A minibinder against bacterial [ribosomal protein bS18]-alanine N-acetyltransferase

Target sequence: MARLEQRCFPHDAWSEETFWAELAQRPRRSYWVAVDDARDGGEVVGYAGLDVAGDLADVMTVAVDPRRRGSGLGTRLLETMHGRAEGAGARAVLLEVRADNHGARSLYAGLGYQVVRVRPGYYRSTGSAPPVDALVMRKELVGP

Starting binder, 73 residues: SSLLQRAIAFLLEQYKRSAGSSPKHRRGISEMIVLLYRLAKARGELTPEIVAAIKEFAQEEKDEGGPDYSDLV

Predicted complex (target, then binder):
């Protein structure tokens, strides 16, 4: 079973004033590393990053080791991010996904995301393949 | 190696593989690397291998016009 570890903003014990000033100017950010600790001291099997700015949250990244697909880890990472976004007062979560990534699109749709914008040709393809659109998807959160 | 050391190594590899992906995706990975590195430094868990890899990462960020992380090391 993968274990989720959250890493948020460090405490005031910091060595550089410039580093703290830069972090203090950013919206609230949260990062997770998913760990499967059934093996020799744990194995990293996924990661996620969330940015909350006011009433909107934005999934910066979410990734699962392809060898762990079908285990529900992607859903667990997303649900963890949704809970953090709700707790921070966000009303909606946004993400971007390649139009040709049908597995991820299906996952997001099952979690209540809907397409709200298309960015034509956003992802350049290599070779002779045409560019791929980015879909901007949005999930409404049920706040307190 | 510790879990923190392995997480840094894993994310450094993901950063290399993310070349040409969306700027937001790369920014998420790079910020996680920096946070975990600072945590490992605070815990006394840095190794010469991690420090060397972070130097390469910082140079790659700078070469691509990203943040200047050269002061990490």
């Amino acid at each position: 079973m993968a274990r989720l570890e959250q890493r948020c903003f460090p405490h005031d014990a910091w060595s550089e004033e410039t580093f703290w000033a830069e972090l203090a100017q950013r919206p609230r950010r949260s990062y997770w590393v998913a760990v499967d600790d059934a093996r020799d001291g744990g194995e990293v099997v996924g990661y996620a990053g969330l940015d909350v700015a006011g009433d909107l949250a934005d999934v910066m990244t979410v990734a699962v080791d392809p060898r762990r697909r079908g285990s529900g880890l992607g859903t667990r990472l997303l649900e963890t991010m949704h809970g953090r976004a709700e707790g921070a007062g966000a009303r909606a979560v946004l993400l971007e996904v390649r139009a040709d990534n049908h597995g991820a699109r299906s996952l997001y749709a099952g979690l209540g995301y809907q397409v709200v914008r298309v960015r034509p040709g956003y992802y350049r393809s290599t070779g002779s393949a045409p560019p791929v659109d980015a879909l901007v998807m949005r999930k409404e959160l049920v706040g307190p | 190696s510790s879990l923190l050391q392995r997480a840094i190594a894993f994310l450094l590899e993901q950063y290399k593989r993310s070349a040409g992906s969306s700027p937001k995706h790369r920014r998420g990975i790079s910020e996680m690397i920096v946070l975990l590195y600072r945590l490992a430094k605070a815990r006394g868990e840095l190794t010469p291998e991690i420090v060397a890899a972070i130097k390469e990462f910082a140079q790659e960020e700078k070469d691509e016009g990203g943040p200047d992380y050269s002061d990490l090391v």

The site lay mostly on the target's strands. Binder helix 1 ran over target V35, V44 and Y47 and hydrogen-bonded to the loop backbone at G41 and G42. Helix 2 also met target Y47, along with Y31, M60 and T61, and formed salt bridges to target D58, R26 and R29.

All structures and outcomes described here were computed, and none was measured. Each variant was made from the baseline, the best design up to that point, and its swaps were kept only if it became the new baseline. Swaps always name binder residues.

1. A42E put a glutamate on helix 2 in place of an alanine that had no steady contact with the target. The variant came out ahead in the prediction and became the baseline. E42 made no steady contact either, but the binder shifted and its K24 gained a salt bridge to target E96. The benefit was probably indirect, though the contacts did not show how the swap produced it.

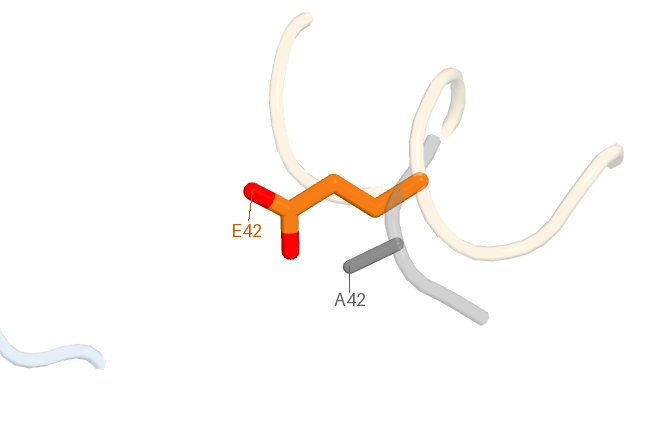
A42E, with the old side chain in gray and the new one in orange; target residues, blue in the close-ups, are here too distant to be drawn. In every panel, a dashed line is a polar contact in that particular model; only those that persist from model to model count as bonds in the text.

2. L3Y introduced an aromatic ring on helix 1, where leucine had rested against target V35 and G42. The swap was predicted to weaken binding. Tyrosine kept V35 but lost G42, while binder R6 settled against target G41 in a shifted pose. The ring may have fitted beside this loop less well than the smaller, branched leucine.

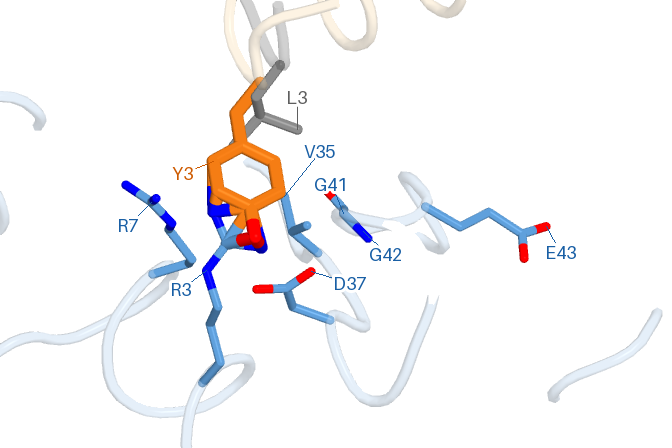
L3Y beside target V35, D37, G41, G42 and E43.

3. I29N placed a polar amide on helix 2, where isoleucine had lain against target Y47. This was a far poorer predicted binder. Asparagine hydrogen-bonded to Y47, but the binder moved, gaining contacts with target G46, D65 and Y123 while its L3, R27 and E31 lost their packing against target G42, M60 and R29, respectively. A hydrogen bond was apparently no substitute for a well-shaped nonpolar surface against the ring.

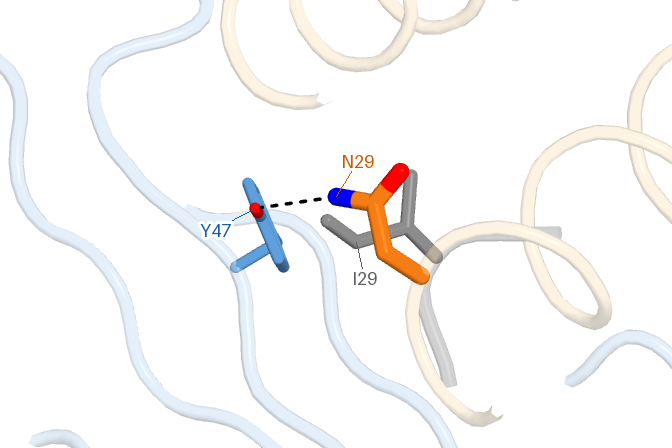
I29N beside target Y47.

4. L3K+E31Q altered both contacting helices. Binder L3 had touched target V35 and G42, and binder E31 had held a salt bridge to target R29 and a hydrogen bond to target Y31. The pair underperformed badly in silico, and the binder could not be placed reliably. Putting a charge on a nonpolar contact and removing one from a salt bridge were both plausible costs, but their shares could not be separated.

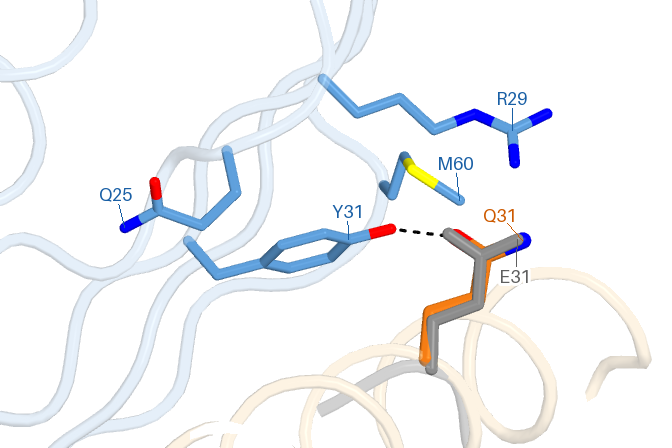
E31Q among target Q25, R29, Y31 and M60.

5. K24G removed a helix 2 side chain that had lain along target D58 and M60 and formed salt bridges with D58 and E96. The swap was predicted to destabilize the complex greatly. Glycine made no lasting contact, and in the shifted pose binder R27 left target M60 and binder L3 left target G42. The lysine probably anchored the helix, its positive tip pairing with the acids while its hydrocarbon stem covered the methionine.

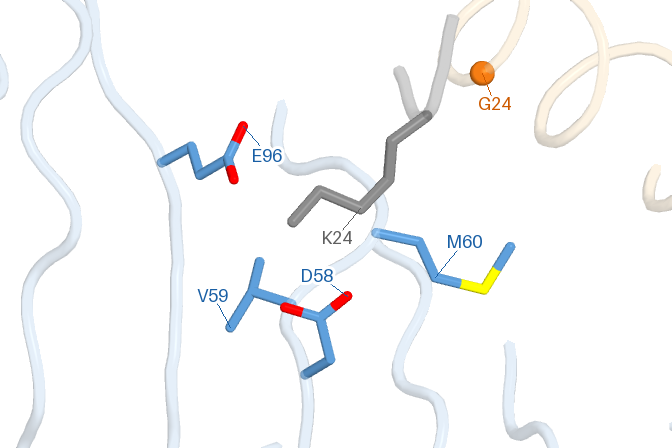
K24G near target D58, V59, M60 and E96.

6. G28K+L39V changed two helix 2 residues: G28 had only grazed target Y31, M60 and T61, and L39 had just reached target L4. The variant fell far behind in the prediction, with no dependable placement on the target. A long, charged lysine may have lacked room where glycine had been, although a contribution from L39V could not be excluded.

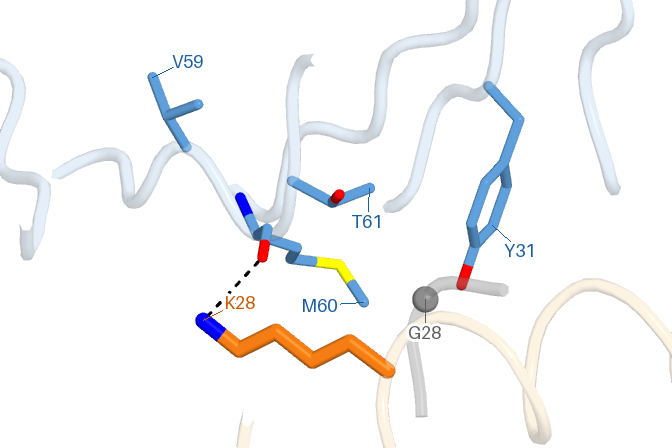
G28K with target Y31, V59, M60 and T61.

7. L3F set a ring with no hydroxyl in place of the leucine touching target V35 and G42. It was a poorer predicted binder. Phenylalanine kept V35 and reached target E16 and V33 but lost G42, while other binder residues gained target G41 and L23. Both rings tried here gave up G42, which suggested that leucine's fit against the loop mattered more than a wider reach.

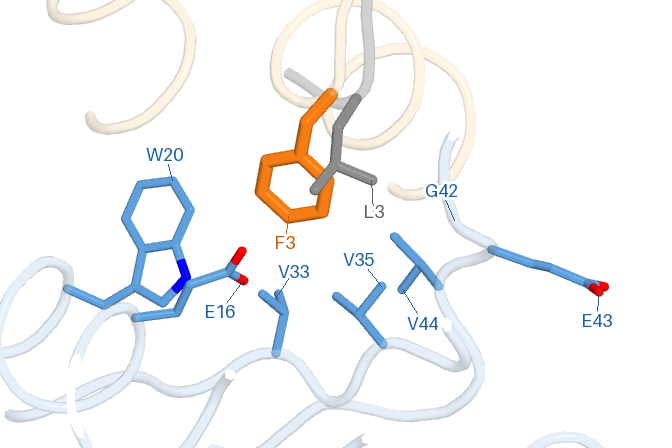
L3F among target E16, W20, V33, V35 and G42.

8. Q14V+S22Y combined a helix 1 swap, where glutamine had touched target Y47, with a loop swap, where serine had touched target Y122. Together they were predicted to weaken binding severely. Valine still met Y47, and the new tyrosine lay against target R98 and Y123, hydrogen-bonding to R98. The binder shifted, gaining contacts that included a salt bridge from its E31 to target R26, while its L3 lost target G42. These contacts did not explain so large a setback, and neither swap could be singled out.

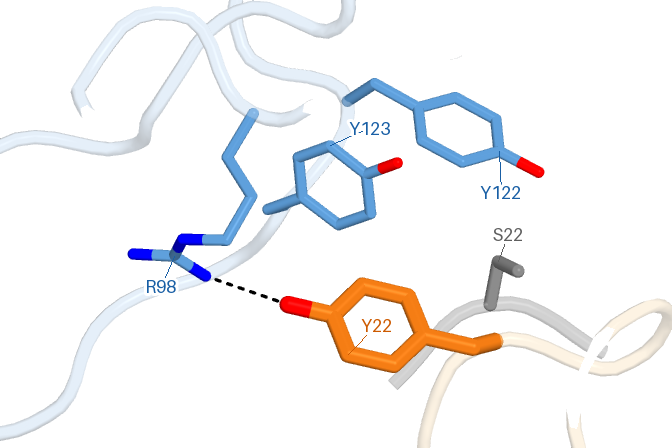
S22Y next to target R98, Y122 and Y123.

9. L35N exchanged a helix 2 leucine, which had leaned on target Y31, for a polar residue of similar size. The variant underperformed in silico. In a shifted pose, asparagine met target F9 instead of Y31, binder L36 also reached F9, and binder L3 lost target G42. A nonpolar side chain was probably needed to hold this part of the helix against Y31.

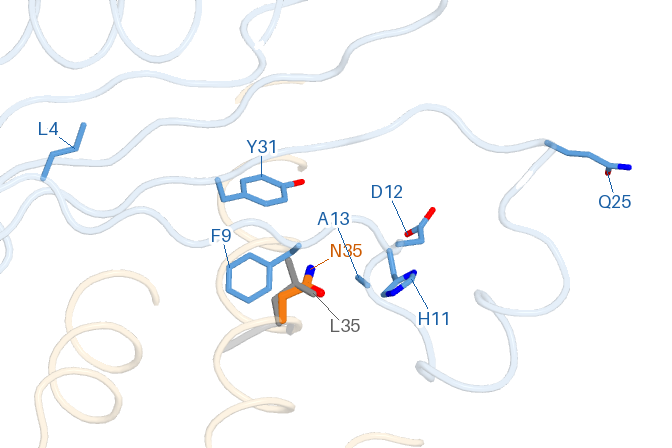
L35N near target F9, A13, Q25 and Y31.

10. G28Y put a large ring at the glycine that had lightly brushed target Y31, M60 and T61. Predicted binding was much weaker, and no trustworthy arrangement of the complex emerged. Helix 2 probably passed too close to the target here to admit a tyrosine, a reading consistent with the variant containing G28K.

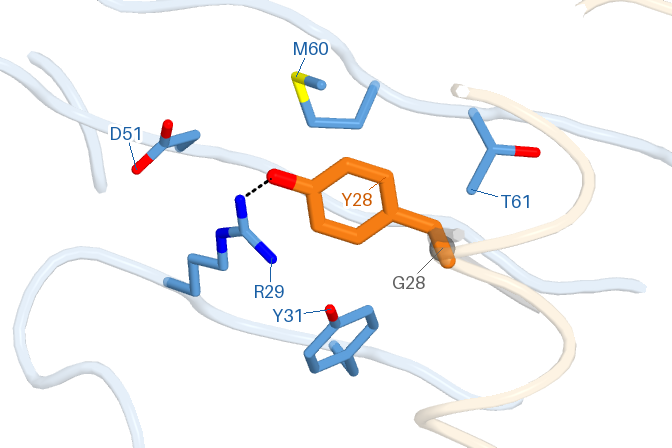
G28Y among target R29, Y31, D51, M60 and T61.

11. G28A added a methyl group to the same glycine, with its marginal contacts to target Y31, M60 and T61. The swap was predicted to stabilize the complex and joined A42E in the baseline. Alanine nestled against M60 and T61. Binder Q14 gained a hydrogen bond to target Y47 and binder H25 came against that ring, although binder S22 left target Y122. The methyl probably filled a shallow gap, and alanine's greater preference for helices may also have helped.

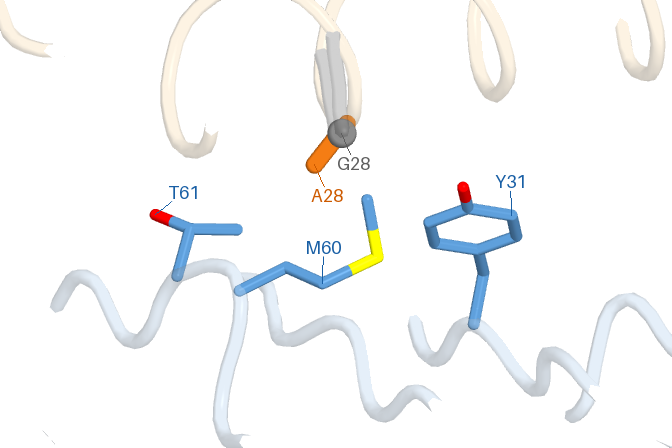
G28A with target Y31, M60 and T61.

12. L4Y+I29K replaced a helix 1 leucine that had no persistent target contact and the isoleucine lying against target Y47. The pair came out far behind in the prediction. Binder Y4 stayed out of the interface and K29 still touched Y47, but binder Q14 lost its hydrogen bond to that residue. In the shifted pose, binder H25 left the ring and traded its hydrogen bond with target T61 for one to the backbone of target M60. Given I29N, the lysine was the likelier cause, though it was not tested alone.

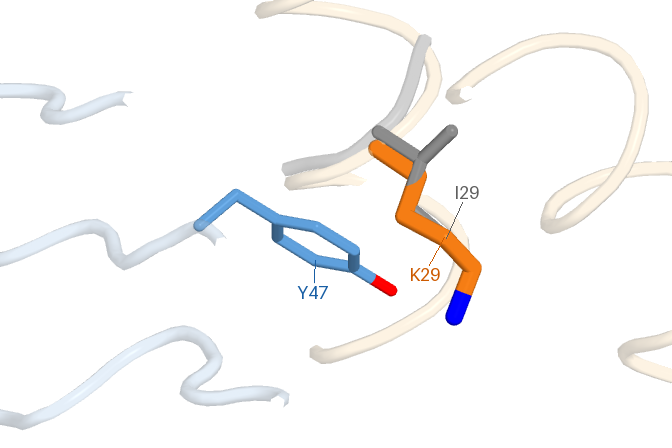
I29K beside target Y47.

13. L35I moved the branch point of a side chain that now touched target Q25 and Y31. Predicted binding was essentially unchanged, so the baseline kept its leucine. Isoleucine retained Y31 and dropped Q25, suggesting that nonpolar contact with the tyrosine was what counted and that either isomer could supply it.

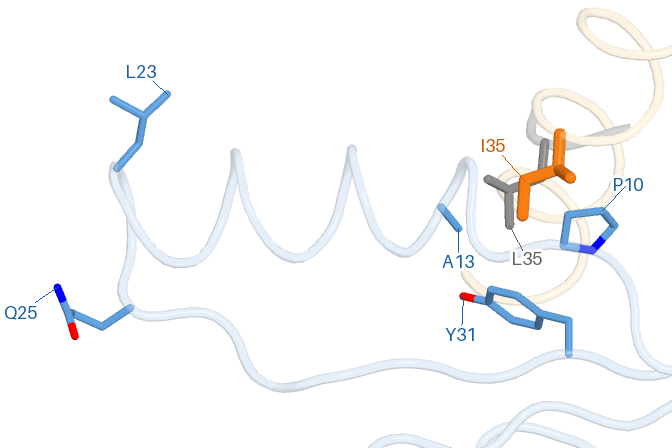
L35I near target P10, A13, L23, Q25 and Y31.

14. F10Y added a hydroxyl to the helix 1 ring seated on target V44 and Y47. The variant drew level with the baseline in silico and was not kept. Tyrosine held the same partners, so the ring apparently did the work and the hydroxyl was merely tolerated.

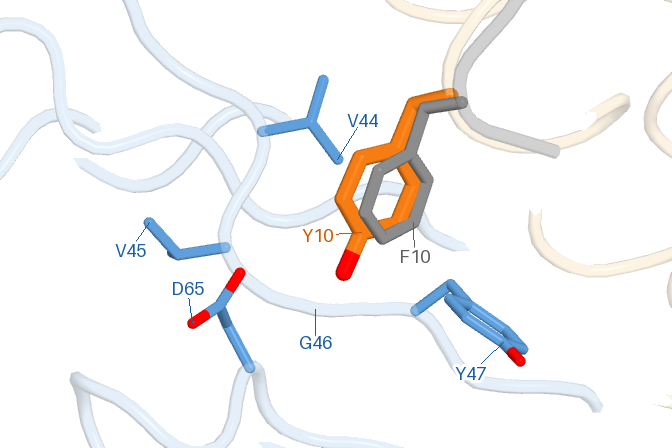
F10Y alongside target V44, G46, Y47 and D65.

15. I29F offered target Y47 an aromatic neighbor in place of the isoleucine that had touched it. The swap was predicted to destabilize the complex substantially. Phenylalanine met Y47 and binder S22 regained target Y122, but Y47 lost its hydrogen bond with binder Q14 and its contact with binder H25. The larger ring probably crowded these neighbors. Taken with the asparagine and lysine variants, this implied that position 29 needed a compact shape as well as nonpolar character.

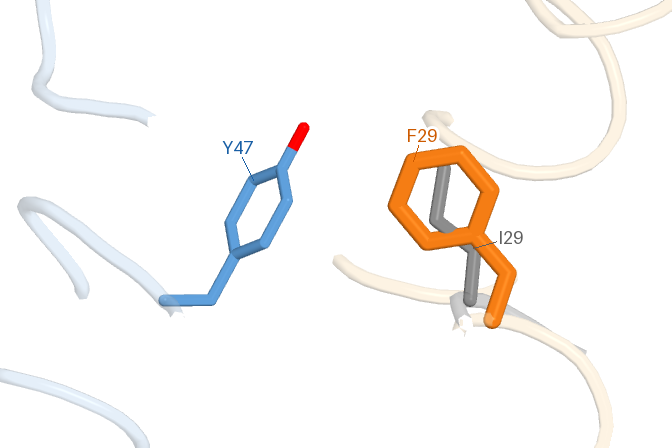
I29F beside target Y47.

16. L11F+L35I replaced a helix 1 leucine that had touched target Y47 and the helix 2 leucine that had touched target Q25 and Y31. The variant outperformed the baseline in silico, and both swaps were carried forward. Binder F11 spanned target V33 and Y47, binder I35 met target L23 and Y31, and binder Q14 lost Y47 as the pose shifted. Because L35I alone had been neutral, the gain probably came from the ring's broader nonpolar coverage, either by itself or in concert with the isoleucine.

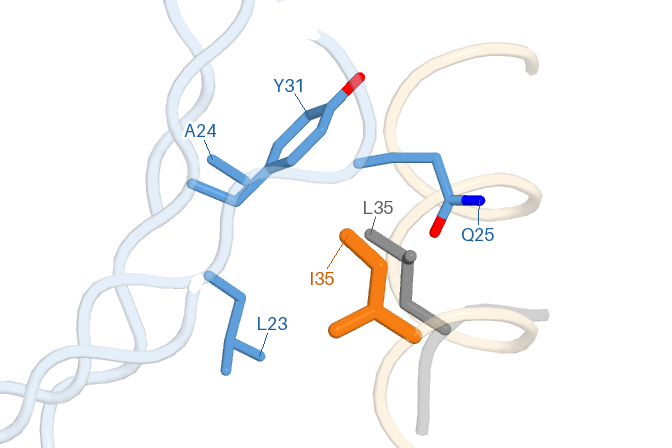
L35I near target L23, A24, Q25 and Y31.

17. F11W enlarged the ring that bridged target V33 and Y47. The result was a much poorer predicted binder. It adopted a different pose, in which tryptophan hydrogen-bonded to target Y47 and lay against target T61, no longer touching V33. The indole was probably too large for the space that phenylalanine had occupied.

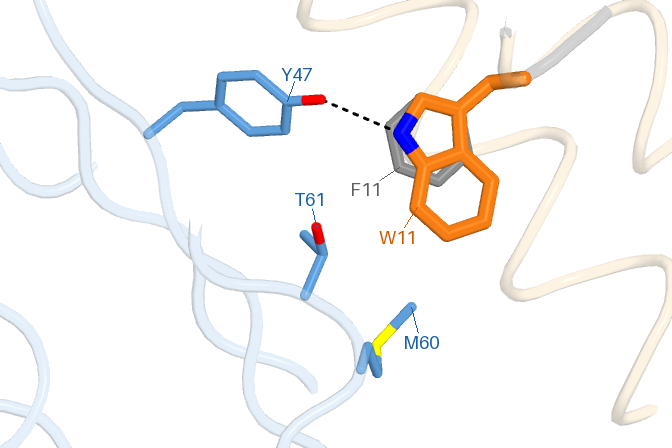
F11W with target Y47, M60 and T61, the old binder laid onto the new pose.

The best design was variant 16, which carried L11F+G28A+L35I+A42E. It was a far better predicted binder than the starting design, and its interface was modelled with confidence.

Final binder: SSLLQRAIAFFLEQYKRSAGSSPKHRRAISEMIVILYRLAKERGELTPEIVAAIKEFAQEEKDEGGPDYSDLV

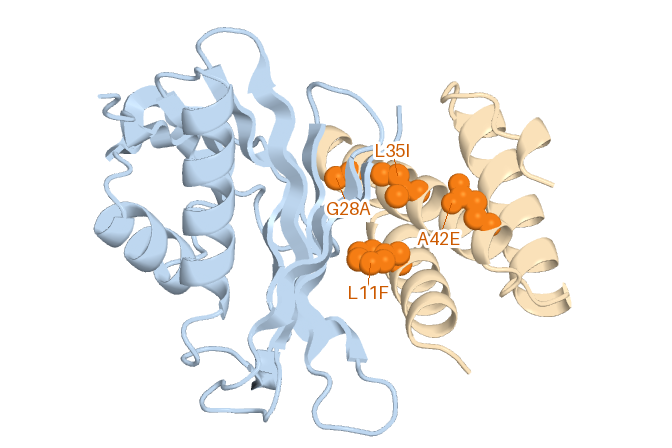
The whole final complex, with the target in pale blue, the binder in pale orange and the side chains that differ from the start as orange spheres.

The predictions favored a closely fitted, largely nonpolar surface around target Y47 and Y31. On binder helix 1, this meant leucine at position 3 against target F19, V35 and G42, phenylalanine or tyrosine at 10 over target V44 and Y47, and phenylalanine at 11 across target V33 and Y47. On helix 2, it meant alanine at 28 against target M60 and T61, isoleucine at 29 against target Y47, and isoleucine or leucine at 35 beside target Y31. Binder M32, which was never varied, touched both tyrosines.

Polar contacts bordered this surface, and the best supported was the pairing of binder K24 with target D58 and E96. Binder E31, changed only alongside another swap, engaged target R29 and Y31. Binder R6, H25 and R27 went untested and met the target's G41–G42 backbone, T61 and M60, respectively. Glutamate was favored at binder position 42 despite making no steady target contact.

The predictions disfavored rings at binder position 3, tryptophan at 11, loss of the lysine at 24, bulk at 28, a polar or aromatic residue at 29 and a polar one at 35. Modest enlargement appeared to help where there was room for it, whereas a new hydrogen bond or a wider reach did not pay when it disturbed the existing fit.